The target is an anti-anti-sigma regulatory factor from Magnetococcaceae.

Target sequence: MTFSDSGEIVVTQNDSETVIRVRGRFNVQQLFEVNNIRPSDQPNHSYIIDLTETEFLDSSGMGIILRLREQVSGTKENMVIRNARPGIRRLLETVQFDKLFTVL

Starting nanobody, numbered sequentially along the chain: QVQLVESGGGLVQPRGSLRLSCAASGFTDSIDAMSWYRQAPGKEREMVSTILTSSGKTNYSDSVKGRFTISRDNAKNTVYLHMNSLKPEDTAVYYCNALVGMDFPWGQGTQVTVSS

Computed backbone of the complex, before any changes:
């Protein structure tokens, strides 16, 4: 596995969903971009945290995900975390993110 | 168990200055970031400024860029907000927030009032 010292967040938003793609490292360095994500005024809007290209997630990154949930007044039903690699998936389950997010 | 205590709020005239302080204690993990938020009456809480503790990188909302400066005293685990060129629109309760491990504790806030 190639380990990157940097991370990148790409946010795309339409009327029905906001997709937050995190590439490489998900740590405290991503706090600035996550803080800029605005809640949608659309009904039934979903927030999807896509970890397909995420190589590393630490406690700060998990804290940022929790802050995002608070920031958008999220629920388990409209907050999705998807495509985590097995190690990251296990970490999310260990800290019981499946109780606060839909983890796919 | 993390406690954040804000101080330095008060009444100030327009174009005046204030320095807010936030002292952190009771943490068992390192503090990864410290932030200032504010909430004016009838408005949602908004980010003002954030500092990443390890790199020292900072970020500001557009409404305060060029007027406010966040800084941190590493030895005291204290963050400051230096507020200059204050406007009535800056009137709010200012809250300190920290990212410690997976936790994001909040302080109880300090009132800043900019009179007309």
């Amino acid at each position: 596995m190639t380990f990157s010292d940097s991370g990148e967040i790409v946010v795309t938003q339409n009327d029905s969903e906001t997709v937050i793609r995190v590439r490489g490292r998900f740590n405290v360095q991503q706090l600035f971009e996550v803080n800029n994500i605005r809640p949608s005024d659309q009904p039934n809007h979903s927030y999807i945290i896509d970890l397909t290209e995420t190589e590393f997630l630490d406690s700060s990154g998990m804290g940022i995900i929790l802050r995002l949930r608070e920031q958008v007044s999220g629920t388990k039903e409209n907050m999705v975390i998807r495509n985590a690699r097995p190690g990251i998936r296990r970490l999310l389950e260990t800290v019981q993110f499946d109780k606060l997010f839909t983890v796919l | 168990q993390v406690q954040l205590v804000e101080s330095g709020g008060g009444l100030v005239q327009p174009r005046g200055s204030l320095r807010l302080s936030c002292a952190a204690s009771g943490f068992t993990d390192s503090i990864d970031a410290m932030s200032w938020y504010r909430q004016a009456p009838g408005k949602e809480r908004e980010m003002v400024s954030t500092i990443l503790t390890s790199s020292g990188k900072t970020n500001y909302s557009d409404s305060v860029k060029g007027r406010f400066t966040i800084s941190r005293d590493n030895a005291k685990n204290t963050v400051y907000l230096h507020m200059n060129s204050l406007k009535p629109e800056d009137t709010a309760v200012y809250y300190c927030n920290a990212l410690v491990g997976m936790d994001f504790p909040w302080g109880q806030g300090t009132q800043v009032t900019v009179s007309s």

Every structure and binding outcome here is predicted by computation, and none has been measured.

## Mutant 1: position 52

The binder's Leu52, in CDR2, rests against the target's Gln29 and Phe32. What does Leu52→Trp do to the starting design, our first baseline?

The modelled interaction gets much weaker, and no reliable binding pose emerges. The large indole ring probably cannot fit where leucine meets this helical surface.

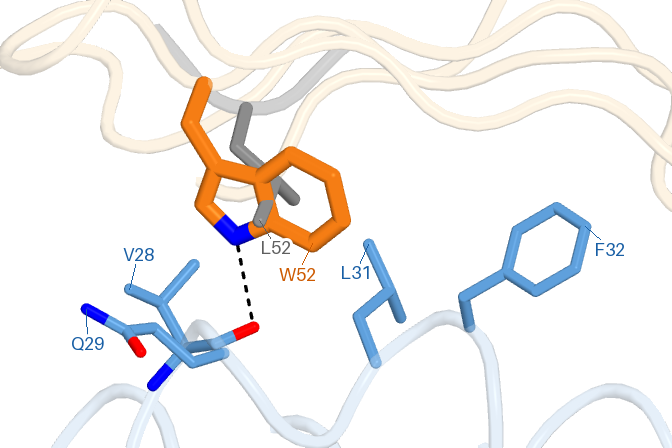
Leu52→Trp near target Val28, Gln29, Leu31 and Phe32, with the old side chain gray, the new one orange and target residues blue. Dashes in these pictures mark polar contacts in a single prediction; the text goes by what most predictions agree on, which may be fewer bonds.

## Mutant 2: position 99

In CDR3, Leu99 lies against the target's Ser60, Gly63 and Ile64. How does Leu99→Asn fare?

The modelled interaction is essentially unchanged, so the baseline stays. Asparagine touches the target's Leu31 instead. A polar residue of similar size is tolerated, suggesting that leucine's hydrophobic contacts contribute little here.

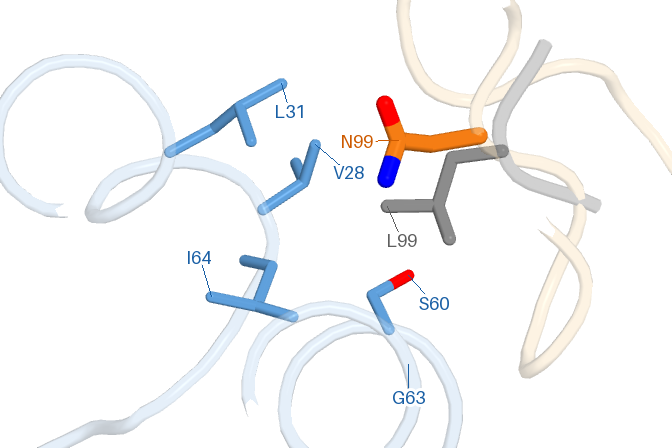
Leu99→Asn with target Val28, Leu31, Ser60, Gly63 and Ile64.

## Mutant 3: positions 35 and 57

Ser35 in CDR1 only grazes the target's Arg67, while Lys57 in CDR2 leans on the target's Phe32. What follows from Ser35→Tyr + Lys57→Trp?

A far weaker modelled interaction results, with no dependable pose. Either new ring could crowd the interface, and this pair cannot tell us which is responsible.

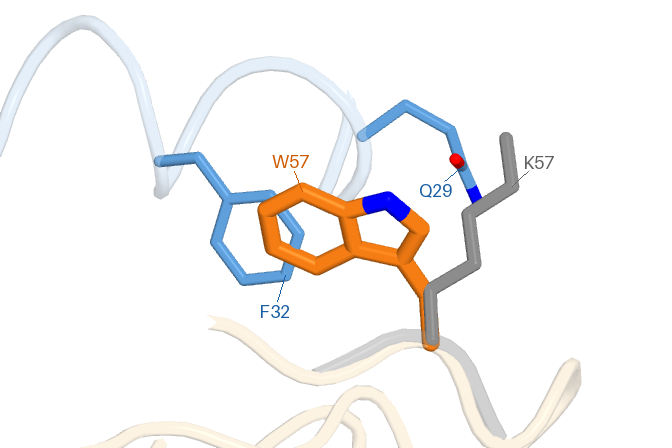
Lys57→Trp, overlaid on the baseline pose, with target Gln29 and Phe32.

## Mutant 4: positions 97 and 99

Asn97 in CDR3 hydrogen-bonds to the target's Arg67, and nearby Leu99 contacts the target's Ser60, Gly63 and Ile64. What about Asn97→Tyr + Leu99→Gln?

The modelled interaction weakens sharply, and the binder cannot be placed with confidence. Since position 99 has already accepted an amide, suspicion falls on replacing Arg67's compact partner with a bulky ring, though neither mutation is tested alone.

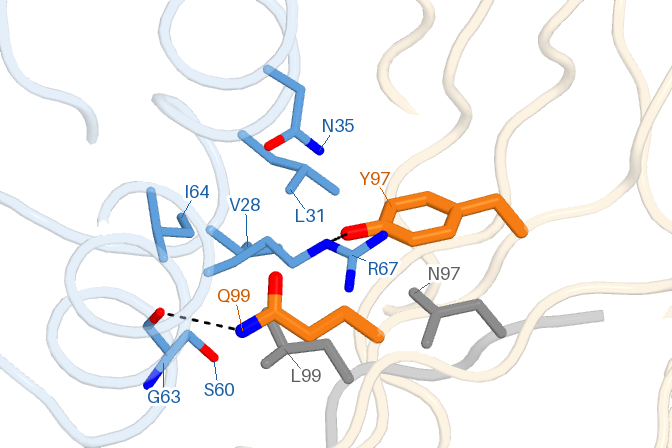
Asn97→Tyr + Leu99→Gln with target Val28, Leu31, Asn35, Ser60, Gly63, Ile64 and Arg67.

## Mutant 5: positions 32 and 54

Asp32 in CDR1 touches the target's Val28 and hydrogen-bonds to its Ser60. Ser54 in CDR2 has no lasting target contact. What is the effect of Asp32→Lys + Ser54→Glu?

The modelled interaction gets stronger, and this mutant becomes the baseline. Lys32 keeps the Val28 contact without the hydrogen bond, Glu54 stays clear of the target, and the binder's Leu99 trades target Ile64 for Val28. These contacts do not explain the gain, and neither mutation can be credited separately.

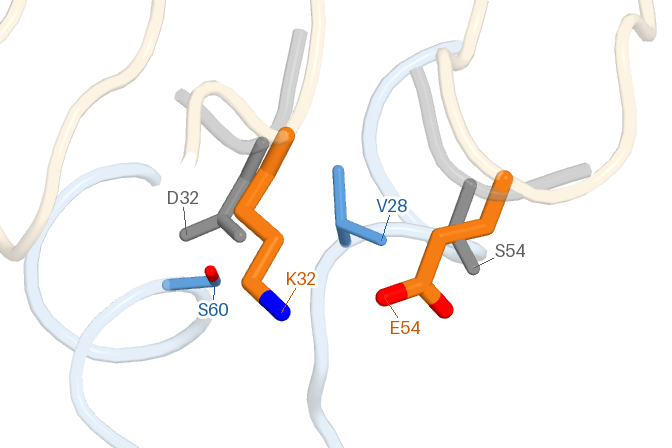
Asp32→Lys + Ser54→Glu with target Val28 and Ser60.

## Mutant 6: position 33

Ala33 in CDR1 just brushes the target's Val28 and Leu31. What happens with Ala33→Gly?

The modelled interaction gets weaker, so alanine stays. Glycine makes no consistent target contact. The lost methyl group may have filled a small hydrophobic gap, or glycine may make the loop too flexible.

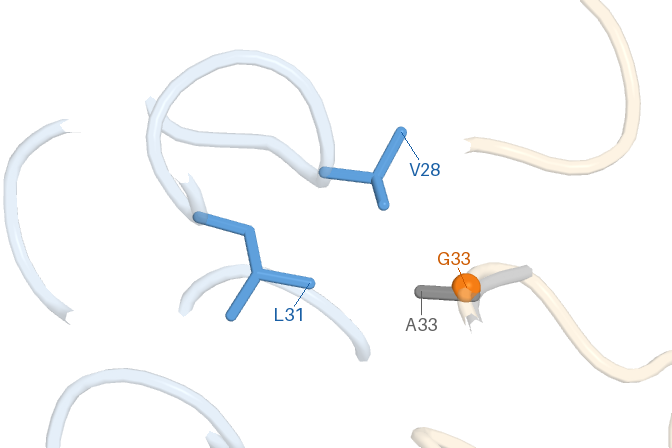
Ala33→Gly with target Val28 and Leu31.

## Mutant 7: positions 102 and 104

In CDR3, Met102 sits against the target's Ser59, Met62, Val95 and Phe97, and Phe104 covers its Gly63, Ile64 and Arg67. How does Met102→Trp + Phe104→Asp compare with the baseline?

It makes the modelled interaction much weaker. Trp102 retains only Val95 and Phe97, while Asp104 forms a salt bridge with Arg67 but leaves Gly63 and Ile64. The binder's Leu99 shifts, and the backbone of its Ala98 bonds to Arg67. The new polar contacts apparently cannot repay the packing lost across the two positions.

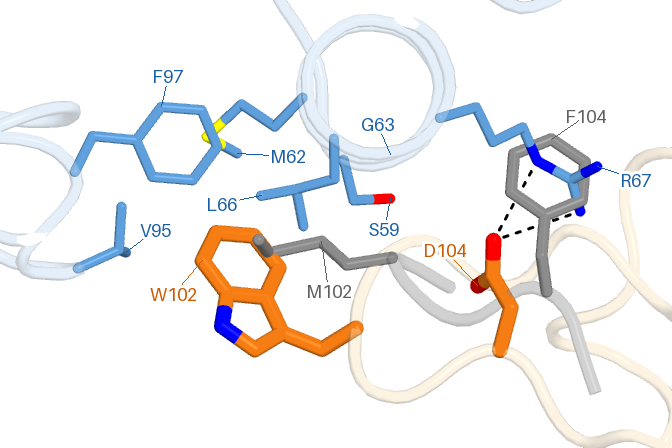
Met102→Trp + Phe104→Asp with target Ser59, Met62, Gly63, Leu66, Arg67, Val95 and Phe97.

## Mutant 8: position 101

Gly101 in CDR3 makes only glancing contact with the target's Ser59 and Ser60. What does Gly101→Asp change?

The modelled interaction holds about level, and the mutation is not kept. Aspartate touches and hydrogen-bonds to Ser59, and the binder's Thr50 gains a bond to target Asn35, while other CDR3 contacts rearrange. The cost of pulling water away from a carboxylate may cancel the benefit.

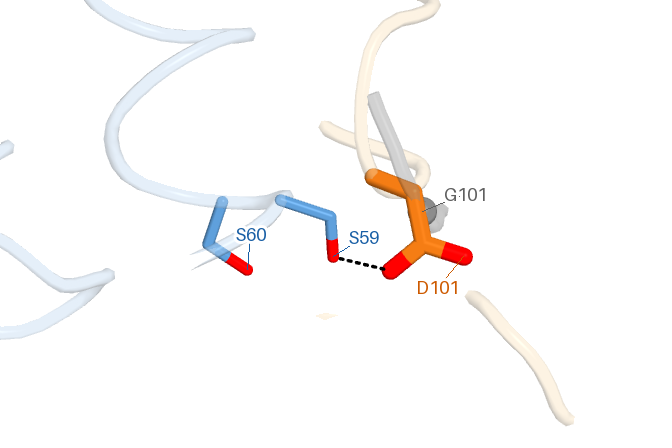
Gly101→Asp with target Ser59 and Ser60.

## Mutant 9: position 57

The binder's Lys57 lies along the target's Phe32. What does Lys57→Tyr do on its own?

The modelled interaction becomes far weaker, leaving no trustworthy pose. Two aromatic rings might seem natural partners, but this site appears to prefer a flexible, positively charged chain. That also makes Trp57 a plausible culprit in mutant 3.

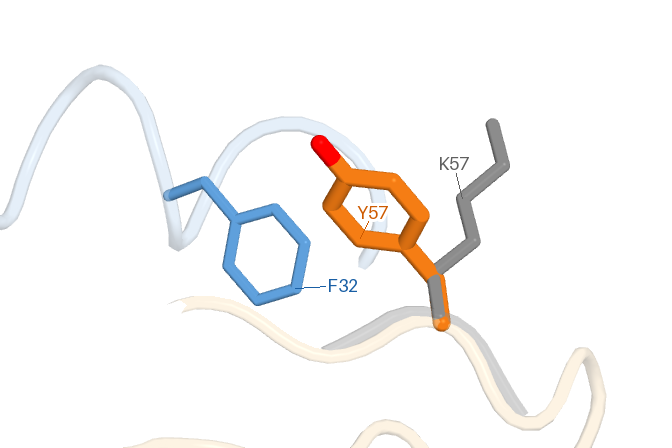
Lys57→Tyr, overlaid on the baseline pose, with target Phe32.

## Mutant 10: positions 52 and 99

Leu52 contacts the target's Gln29 and Phe32, and Leu99 now contacts its Val28 and Ser60. Where does Leu52→Phe + Leu99→Thr lead?

It leads to a weaker modelled interaction, and both leucines remain. The binder's Phe52 touches Val28 and Gln29, and Thr99 keeps only Val28. Target Phe32 loses binder positions 50, 52 and 57 and meets framework Met47 instead. A ring at 52 may displace CDR2, though threonine could share the blame.

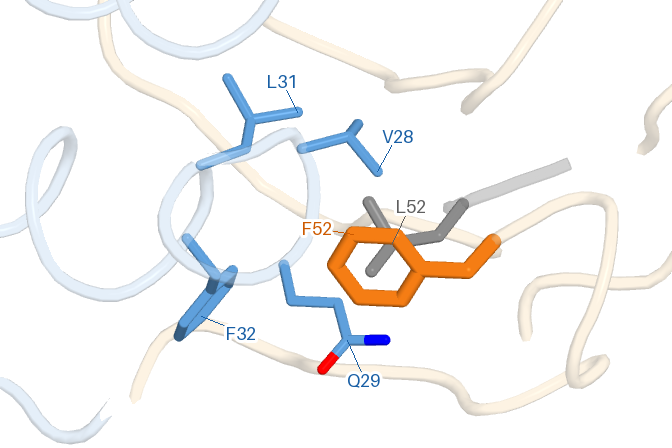
Leu52→Phe with target Val28, Gln29, Leu31 and Phe32.

## Mutant 11: position 57

Lys57 still has one steady partner, the target's Phe32. What comes of Lys57→Arg?

The modelled interaction strengthens, making this the new baseline. Arginine keeps the Phe32 contact and hydrogen-bonds to both the side chain and backbone of target Gln29. It preserves lysine's charge and flexibility, and the extra hydrogen-bond donors of its guanidinium group probably account for the gain.

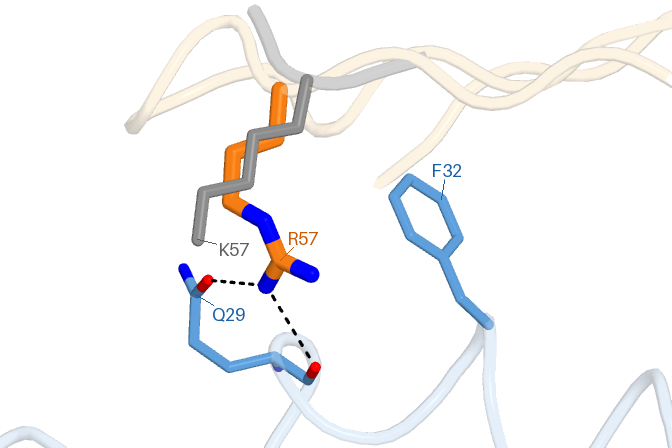
Lys57→Arg with target Gln29 and Phe32.

## Mutant 12: position 104

In this baseline, the binder's Phe104 nestles among the target's Leu31, Gly63, Ile64 and Arg67. How does Phe104→Trp perform?

Here the modelled interaction gets stronger, and tryptophan joins the baseline. It keeps those contacts and adds a hydrogen bond to the backbone of Gly63, although the binder's Leu99 lets go of target Val28. Glycine's lack of a side chain likely leaves room for the larger ring and exposes a carbonyl to the indole NH.

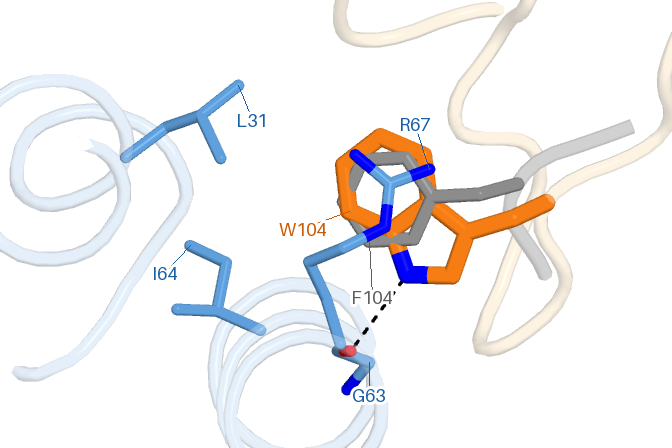
Phe104→Trp with target Leu31, Gly63, Ile64 and Arg67.

## Mutant 13: position 52

Leu52 now touches the target's Val28, Gln29, Leu31 and Phe32. What is the result of Leu52→His?

The modelled interaction is much weaker. Histidine hydrogen-bonds to Gln29 and still touches Val28, but leaves Leu31 and Phe32, which meet the binder's Met47 instead. The binder's Arg57 loses Phe32 and its bond to the Gln29 backbone, and framework Tyr37 loses its bond to target Arg67. Every ring tried at 52 has accompanied a loss, so leucine's branched, nonpolar shape seems to matter.

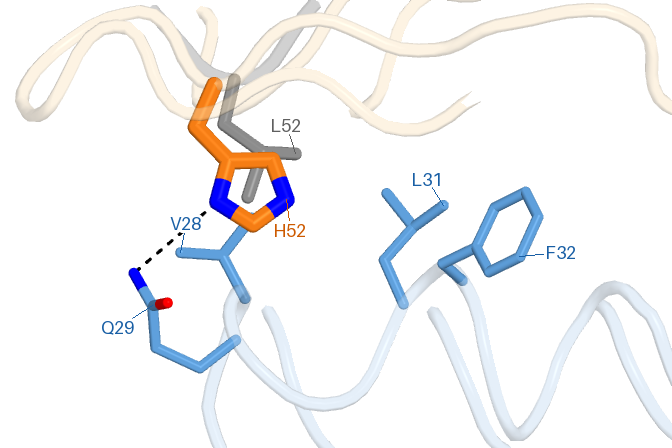
Leu52→His with target Val28, Gln29, Leu31 and Phe32.

## Mutant 14: positions 99 and 102

Leu99 touches the target's Ser60, while Met102 spans its Ser59, Met62, Val95 and Phe97. What do you expect from Leu99→Ser + Met102→Val?

The pair weakens the modelled interaction greatly. Ser99 hardly reaches Ser60, and Val102 loses Val95 and Phe97. The binder's Arg57 and Trp104 also lose their bonds to the target backbone. Valine is probably too short for this hydrophobic patch, although serine's share of the loss is unknown.

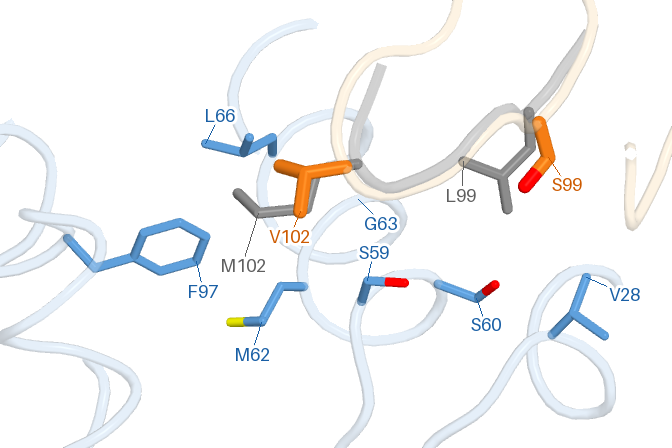
Leu99→Ser + Met102→Val with target Val28, Ser59, Ser60, Met62, Gly63, Leu66 and Phe97.

## Mutant 15: position 50

Thr50 in CDR2 rests on the target's Phe32. What does Thr50→Ile bring?

The modelled interaction stays about the same, and threonine is retained. Isoleucine contacts both Phe32 and target Leu31, and the binder's Met102 picks up target Leu66. Either β-branched side chain seems to fit, and the added contacts bring no clear advantage.

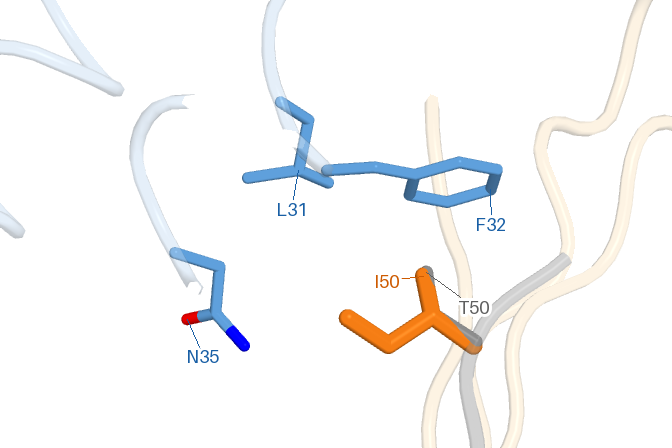
Thr50→Ile with target Leu31, Phe32 and Asn35.

## Mutant 16: positions 32 and 104

Lys32 touches the target's Val28. Trp104 contacts its Leu31, Gly63, Ile64 and Arg67 and bonds to the Gly63 backbone. How does Lys32→Glu + Trp104→Phe turn out?

The modelled interaction weakens, so the baseline stands. Both new residues keep the packing contacts, but the Gly63 hydrogen bond disappears, as does the bond from binder Arg57 to the target's Gln29 backbone. Undoing mutant 12 could explain the loss, leaving the effect of the charge reversal uncertain.

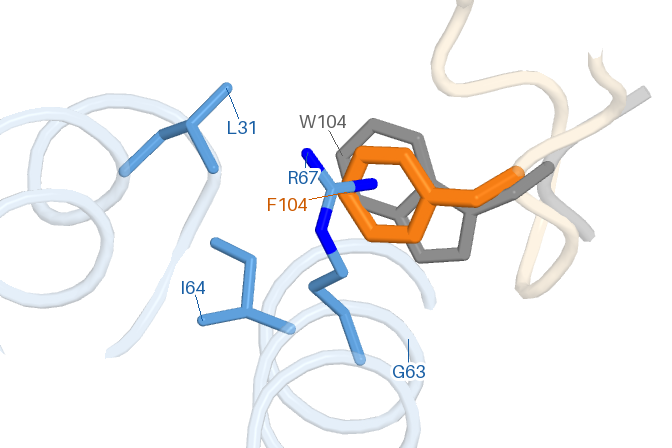
Trp104→Phe with target Leu31, Gly63, Ile64 and Arg67.

## Mutant 17: positions 30 and 32

In CDR1, Ser30 has no regular target contact, and Lys32 lies against the target's Val28. What happens with Ser30→Leu + Lys32→Asn?

There is no appreciable change in the modelled interaction, and neither mutation is adopted. Leu30 stays off the target, while Asn32 keeps Val28 and hydrogen-bonds to target Ser60. A positive charge at 32 therefore appears dispensable.

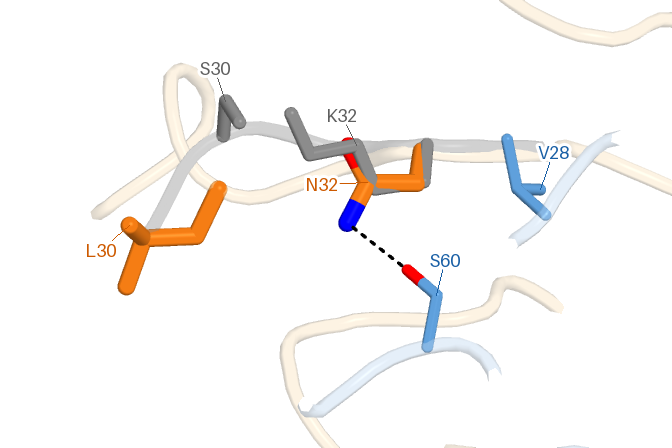
Ser30→Leu + Lys32→Asn with target Val28 and Ser60.

## What the predictions favor

The best design is mutant 12, which carries Asp32→Lys + Ser54→Glu + Lys57→Arg + Phe104→Trp. Its predicted pose is confident, and its modelled interaction is much stronger than that of the starting design.

Final sequence: QVQLVESGGGLVQPRGSLRLSCAASGFTDSIKAMSWYRQAPGKEREMVSTILTESGRTNYSDSVKGRFTISRDNAKNTVYLHMNSLKPEDTAVYYCNALVGMDWPWGQGTQVTVSS

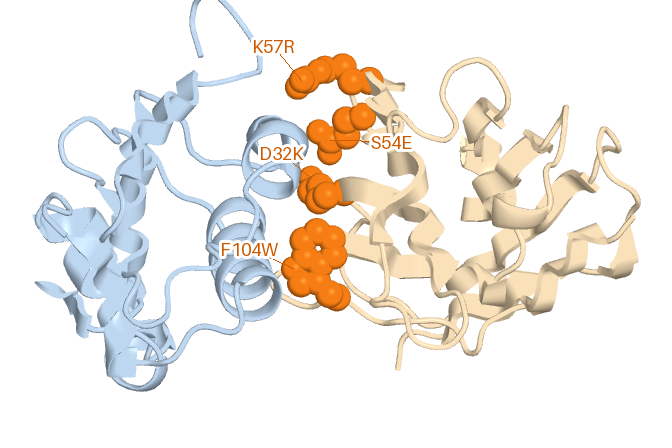
The final complex, with the target pale blue, the binder pale orange and side chains that differ from the start shown as orange spheres.

The predictions favor a binder that grips two helical patches. At the target's Val28, Gln29, Leu31 and Phe32, they prefer leucine at binder position 52 and arginine at 57, where it can both lie on Phe32 and bond to Gln29. The binder's Thr50 and Asn59 also contact Phe32, and alanine does better than glycine at 33.

At the other patch, they favor tryptophan at binder position 104, covering target Gly63, Ile64 and Arg67 while bonding to the backbone. A long, flexible methionine at 102 appears suited to reaching target Met62, Val95 and Phe97. The binder's Tyr37 and Asn97 supply hydrogen bonds to target Arg67.

Binder positions 32, 50, 99 and 101 each tolerate at least one alternative. The predictions argue against rings at 52 and 57 and, less certainly because the mutations came in pairs, against bulk at 35 or 97, valine or tryptophan at 102, and aspartate at 104. New polar contacts look most useful when they preserve the packing already in place.